The only tryptophan in the target, an ABM domain-containing protein from Rhodopseudomonas, sat in a site formed by helices and strands, where nonpolar side chains mixed with charged ones. The binder was a nanobody that reached this site with all three CDRs. All the structures and binding changes described here were computed, and none was measured.

Target sequence: METDQARAIHLKLRCRGPDGQDLIDYLREAAPFYQELPGVTIRLLRNVERPGEFVEIVEYATREAFDADQIRIAEDQQMLKLLGRWRALLTDPPVVEHYEDISTSIG

Starting nanobody: QVQLVETGGGLVQAGGSLRLSCAASGRTFSIAAVAWFRQAPGTEREFVALIVLSVVPKYADSVKGRFVISRDNDKNMAYLQMNSLKSEDTAIYYCGAIPYGIGGKDEYGKDVNYWGQGTQVTVSS

Predicted complex (target, then binder):
Amino acid sequence: METDQARAIHLKLRCRGPDGQDLIDYLREAAPFYQELPGVTIRLLRNVERPGEFVEIVEYATREAFDADQIRIAEDQQMLKLLGRWRALLTDPPVVEHYEDISTSIG
Amino acid sequence: QVQLVETGGGLVQAGGSLRLSCAASGRTFSIAAVAWFRQAPGTEREFVALIVLSVVPKYADSVKGRFVISRDNDKNMAYLQMNSLKSEDTAIYYCGAIPYGIGGKDEYGKDVNYWGQGTQVTVSS
Repeated sequence: METDQARAIHLKLRCRGPDGQDLIDYLREAAPFYQELPGVTIRLLRNVERPGEFVEIVEYATREAFDADQIRIAEDQQMLKLLGRWRALLTDPPVVEHYEDISTSIG
Repeated sequence: QVQLVETGGGLVQAGGSLRLSCAASGRTFSIAAVAWFRQAPGTEREFVALIVLSVVPKYADSVKGRFVISRDNDKNMAYLQMNSLKSEDTAIYYCGAIPYGIGGKDEYGKDVNYWGQGTQVTVSS
């Protein structure tokens, strides 16, 4: 069964500005709010070959965390404000990839 | 991948009702939301309704109070109940699957990763 399986969302981002400092500053403020929801963890990776391109990783420890965040993204007024600011930092819509954690399959 | 099949379209008189169904198959565990869009000839595909999980519906202003979206996640089904139909509702209706919503009222179509082939709804006077 896939219920309660850990999963991750990769958001591939192209930022305005020369090195994406505004995204870093945004997430310093926003990531604590994101992570108030139990089971949600934020990671940020910078592309070493293309500065200003990042992968924001949202890790969900359980299906319940994923579902709760999807509801928050849909209707929480503070989240909607934050997401508006986040989008304004990007030159393009994010590329979204959805992963399940299958690390137990490899021992 | 996710495959979507719409059913329930047809010809109906103005003021009547119709219920559309969207059956999802494949890797359906990753679908956060299901949406309905519609497209009349010569127009762009327009948002009609979506539902996040089975609990947060959203509607275009033109259909509020007349259409009801619902979803049965266990059966991988979504439904659009269309009441008080008008000739302006004539269109091909598409269901779309949203594996992960990133929000924003102007961007629902950009969140759709998979589309069905559509079902025709024709409302006659």

Positions are numbered sequentially along each chain, not by an antibody scheme. Each round mutated the parent, meaning the best nanobody so far, and was compared with it.

Round 1 changed R to Y at position 27, S to T at position 30 and V to I at position 52, and computed binding went down sharply. In the parent, R27 in CDR1 formed a salt bridge with target E100, and V52 in CDR2 rested against target Q70 and A74. Losing the charge pair may have hurt, but the variant could not be placed reliably, so the cause stayed open.

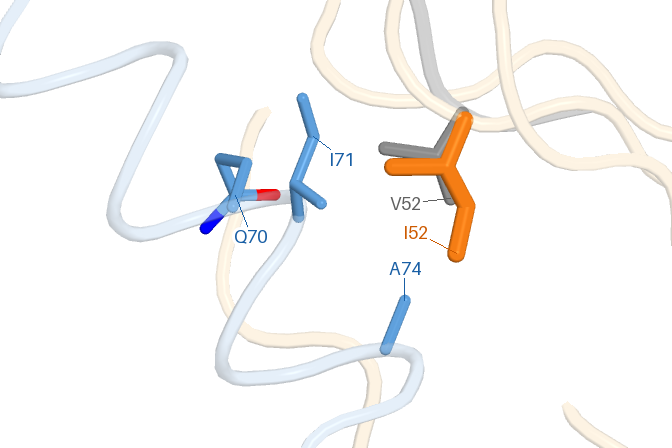
V to I at position 52, overlaid on the parent's pose, with the old side chain gray, the new one orange and target Q70, I71 and A74 blue. Here and below, any dashes link polar atoms that lie close in one sampled model; the text follows the consensus of the predictions, so the two can differ.

Round 2 changed V to R at position 55, P to L at position 99 and I to L at position 102. Computed binding went up, and all three were carried forward. R55 kept valine's contact with target I71, while L99 in CDR3 settled against target H98, which proline had only grazed. L102 retained the contact with target W86 and the backbone hydrogen bond to R87, but lost P94. No single mutation could be credited.

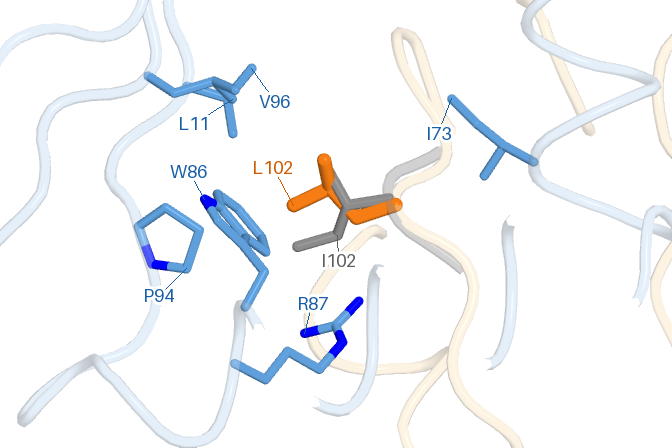
I to L at position 102, among target L11, W86, R87 and P94.

In round 3, L to Q at position 53 sent computed binding far down. The CDR2 leucine had lain against target D67 and I71, whereas glutamine found no stable partner. The nanobody shifted, and its F29 and Y100 lost their hydrogen bonds to target R63 and Y60. A polar amide was probably a poor match for the nonpolar side chain of I71.

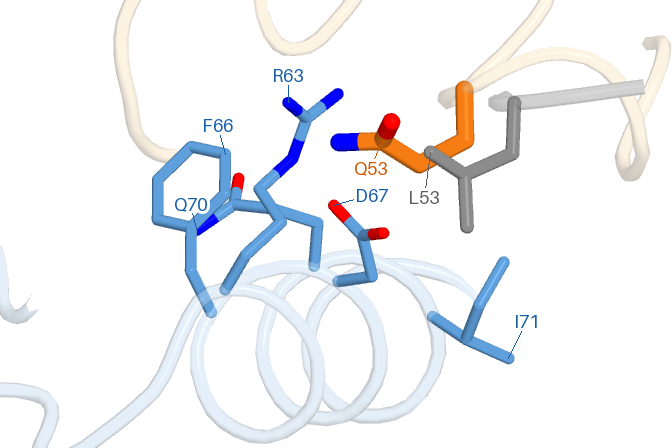
L to Q at position 53, beside target D67 and I71.

Round 4 tried Y to Q at position 100, and computed binding dropped steeply. This CDR3 tyrosine had touched target I9, Y60, F66, Q70 and V96 and hydrogen bonded to Y60. Glutamine managed only contact with I9 and a hydrogen bond to Q70, which suggested that it could not fill this largely hydrophobic pocket.

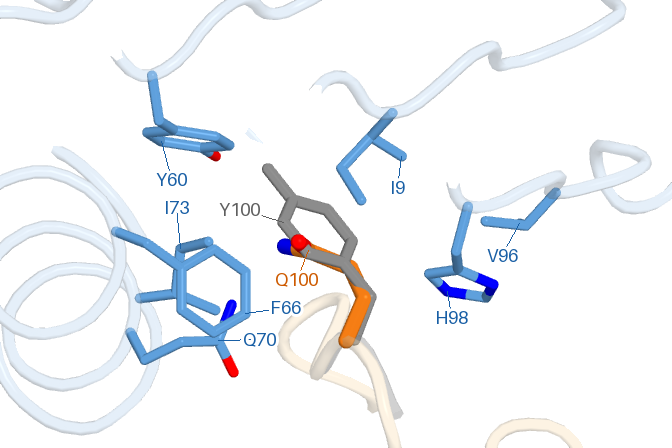
Y to Q at position 100, surrounded by target I9, Y60, F66, Q70 and V96.

With L to W at position 53 in round 5, computed binding went down a long way. No dependable pose emerged, so the new contacts were unknown. The indole may have been too bulky for leucine's place against target D67 and I71.

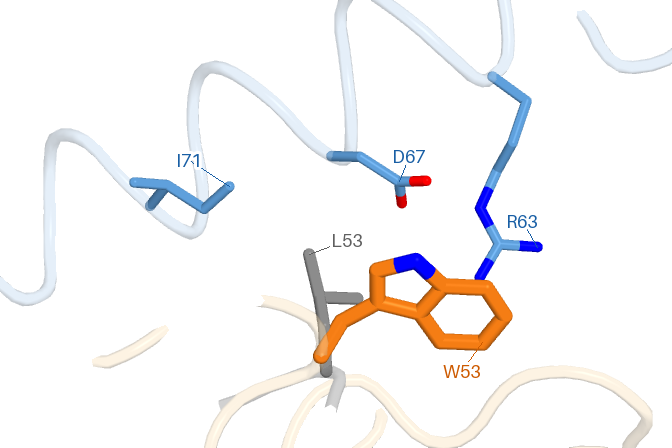
L to W at position 53, overlaid on the parent's pose near target R63, D67 and I71.

Round 6 combined L to P at position 53, V to I at position 56 and G to Y at position 104, and computed binding fell heavily. P53 gave up leucine's contacts and only brushed target Q70. I56 still met target E75, and Y104 skimmed the surface around target R87. The nanobody moved, taking its A32 away from target F66 and Q70. Losing leucine was a plausible cause, though not isolated here.

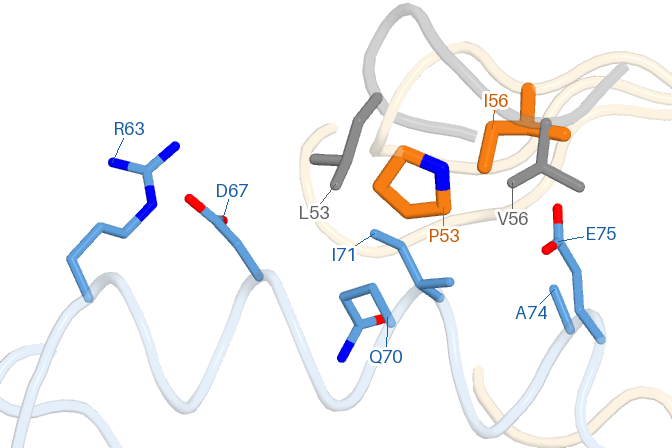
V to I at position 56 and L to P at position 53, along target D67, Q70, I71 and E75.

Round 7 changed D to A at position 111, which drove computed binding sharply down. The CDR3 aspartate had made only glancing contact with target R87, and alanine made no lasting contact. So small a difference did not explain the result, although charge attraction or support for the loop's shape may have been involved.

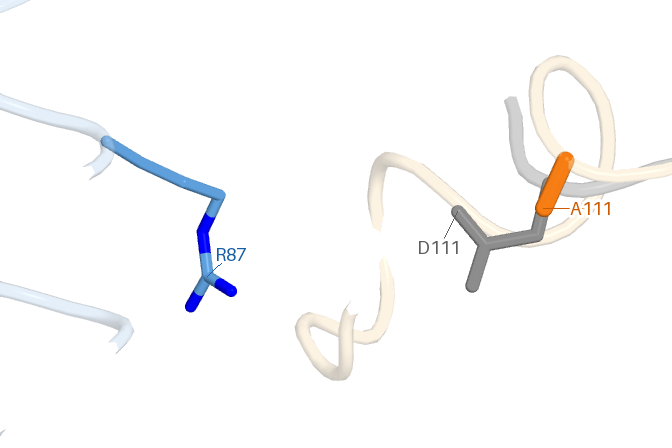
D to A at position 111, near target R87.

Round 8 changed S to D at position 30, and computed binding went up, making this variant the parent. Serine had scarcely reached target R7, whereas aspartate formed a salt bridge with it. Pairing a carboxylate with that positive strand residue likely explained the gain. The binder's L102 also picked up contact with target L11.

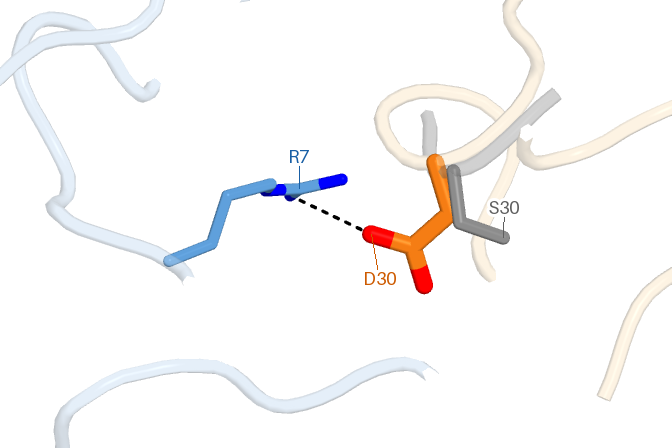
S to D at position 30, next to target R7.

Round 9 brought Y to F at position 100, K to Y at position 110 and N to K at position 113. Computed binding went far down. Without the hydroxyl, F100 could not hydrogen bond to target Y60, and it touched only Q70 and I73. Y110 lost lysine's contact with target P93, and K113 had no steady partner. The hydroxyl may have positioned the ring, but the accompanying mutations prevented a clean test.

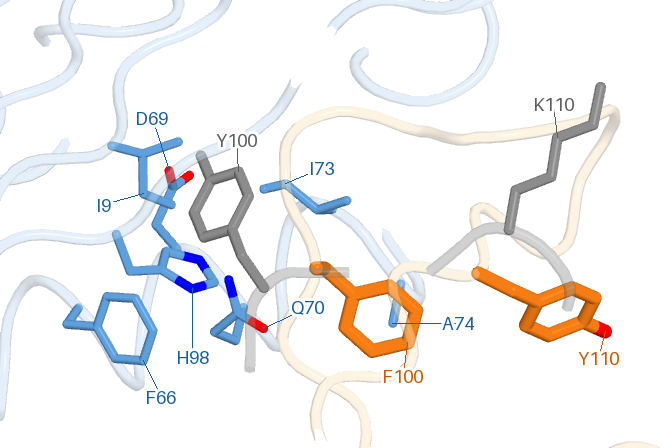
Y to F at position 100 and K to Y at position 110, with target I9, F66, Q70 and I73.

In round 10, F to S at position 29 lowered computed binding greatly. The backbone hydrogen bond to target R63 survived, but the ring's contacts with target E2 and R63 disappeared, and the binder's L99 left target H98. The large CDR1 side chain apparently mattered beyond its backbone bond.

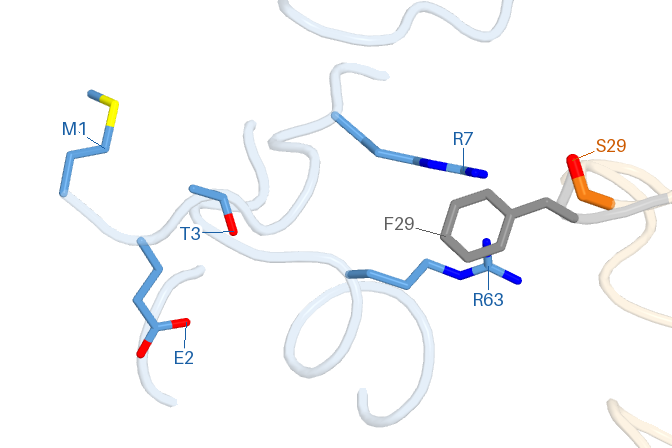
F to S at position 29, near target E2, R7 and R63.

Round 11 tested L to F at position 53, and computed binding went down. Phenylalanine kept target D67 and I71 and added Q70, but the binder's A32 and V56 lost contact with target F66 and A74, respectively. The ring seemed to preserve the nonpolar contact at the expense of the surrounding fit.

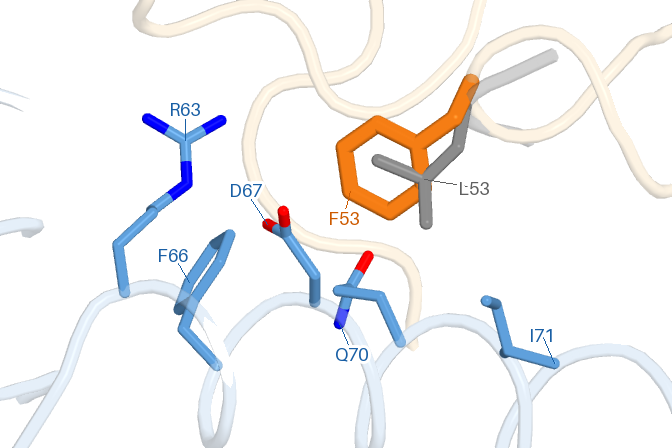
L to F at position 53, beside target D67, Q70 and I71.

After V to Q at position 56 in round 12, computed binding declined. Valine had nestled against target I71, A74 and E75, while glutamine merely grazed E75. The binder's L102 also lost target L11 and W86. A compact nonpolar group probably suited this helix end better than a long polar one.

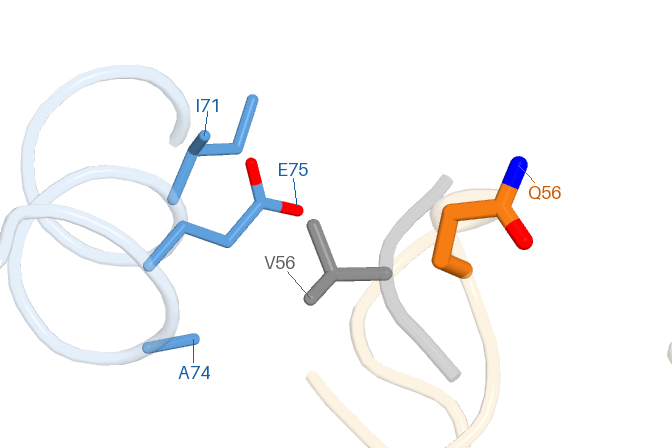
V to Q at position 56, with target I71, A74 and E75.

Round 13 changed F to S at position 29, A to S at position 32 and L to G at position 99, and computed binding plunged. S32 gained a hydrogen bond to target Q70, but S29 lost target E2 and R63, and G99 lost target H98. The pose shifted, breaking the links from binder R27 to target E100 and from binder Y100 to target Y60. Removing two large side chains may have left the loops poorly supported.

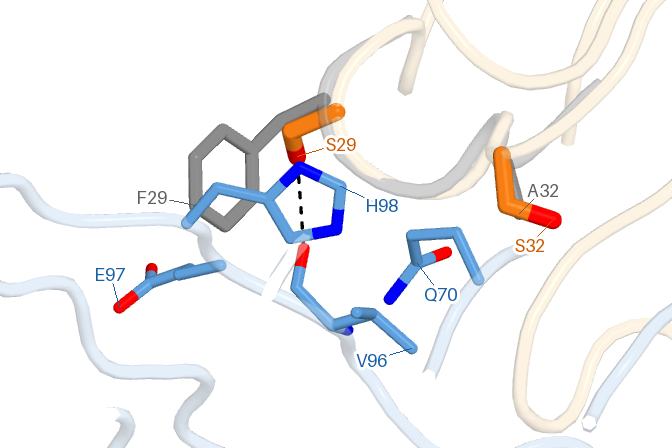
F to S at position 29 and A to S at position 32, with the parent overlaid on the new pose near target Q70, V96 and H98.

Round 14 made D to S at position 30, R to V at position 55 and L to V at position 102, and computed binding went down steeply. The salt bridge to target R7 vanished, while V55 still touched target I71. V102 lost target L11 and W86, along with the backbone hydrogen bond to R87.

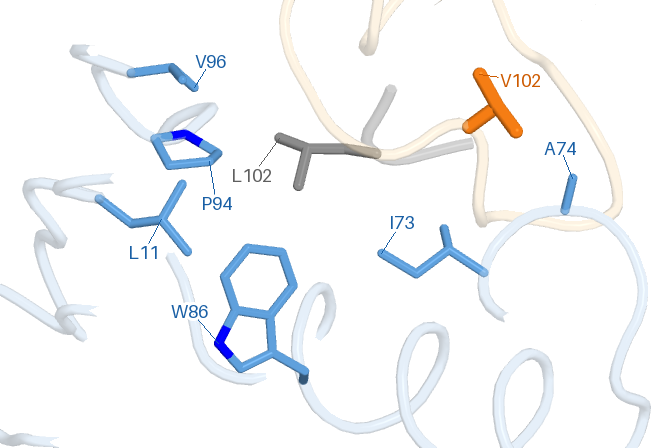
L to V at position 102, with target L11, I73, A74 and W86.

Round 15 made L to V at position 102 alone, and computed binding went down. Valine only brushed target L11 and V96, apparently too short to reach W86, and the bond to target R87 was again missing. The larger fall in round 14 suggested that the reversions at positions 30 and 55 had together added a further cost.

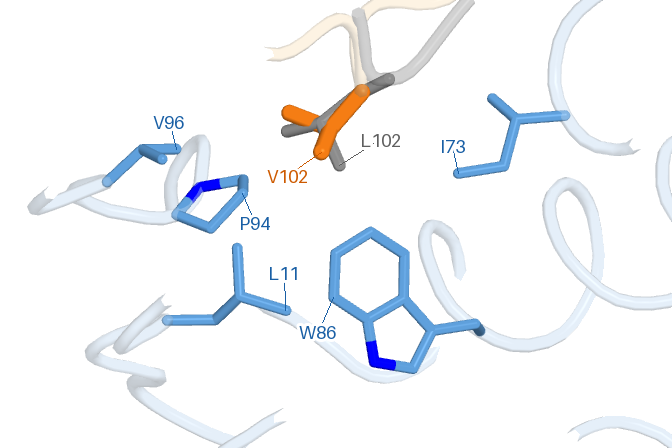
L to V at position 102, among target L11, W86 and V96.

In round 16, R to Y at position 27, Y to L at position 100 and G to N at position 101 took computed binding far down. Y27 lost the salt bridge to target E100, and L100 touched only target I9 and I73, with no bond to Y60. N101 preserved the backbone hydrogen bond to target Q70, so the other two mutations were the likelier causes.

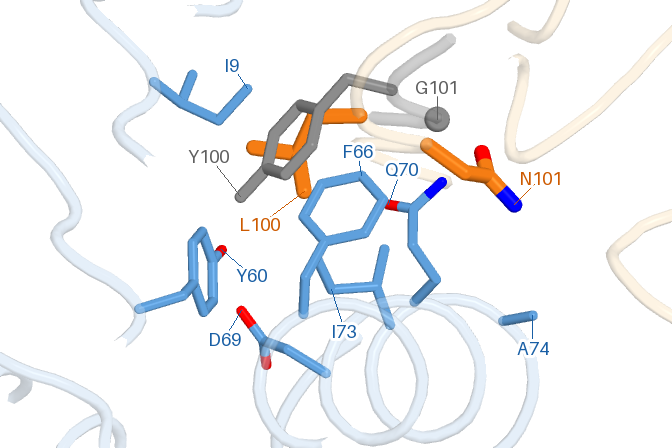
Y to L at position 100 and G to N at position 101, with target I9, Y60, Q70 and I73.

Round 17 changed G to F at position 101. Computed binding went up, and the mutation was kept. The backbone still bonded to target Q70, and the new ring lay against target I73 and A74. Covering this nonpolar helix surface presumably outweighed the lost contact between binder L102 and target L11.

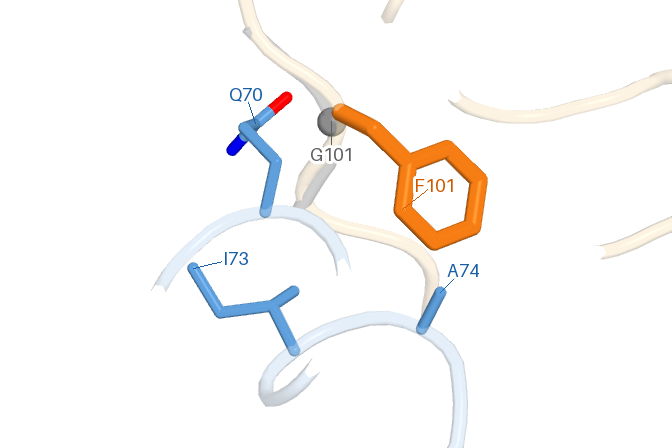
G to F at position 101, beside target Q70, I73 and A74.

The round 17 design was the best overall, carrying D30, R55, L99, F101 and L102. Its computed binding was far above that of the starting nanobody, and its interface was predicted with confidence.

Final nanobody: QVQLVETGGGLVQAGGSLRLSCAASGRTFDIAAVAWFRQAPGTEREFVALIVLSRVPKYADSVKGRFVISRDNDKNMAYLQMNSLKSEDTAIYYCGAILYFLGGKDEYGKDVNYWGQGTQVTVSS

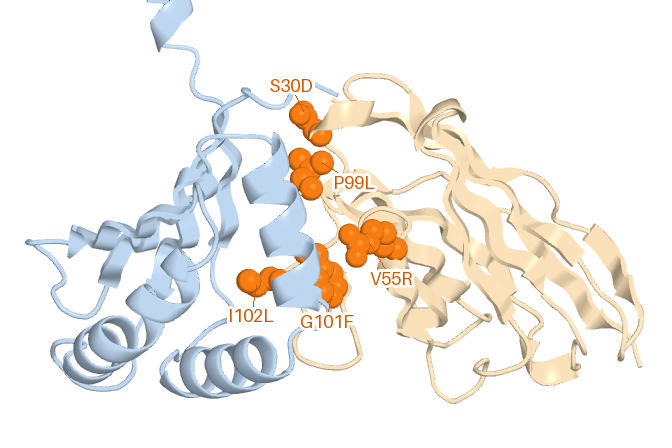
The final complex, with the target pale blue, the binder pale orange and the side chains that differ from the start as orange spheres.

Against this target, the predictions favored a CDR3 with tyrosine at position 100, filling the pocket and bonding to target Y60. Beside it, they favored phenylalanine at 101 over target I73 and A74, and leucine rather than valine at 102, with its backbone bonded to target R87. In CDR2 they preferred modest aliphatic side chains along target I71, namely leucine at 53 and valine at 56. In CDR1 they preferred phenylalanine at 29 and aspartate at 30, opposite target R7. The binder's R27, R55 and L99 met target E100, I71 and H98, respectively, though none was tested alone.

The changes to avoid, by these predictions, were polar or aromatic replacements at 53, glutamine at 56, smaller side chains at 29, 100 or 102, and alanine in place of the binder's D111, despite how little that aspartate touched the target.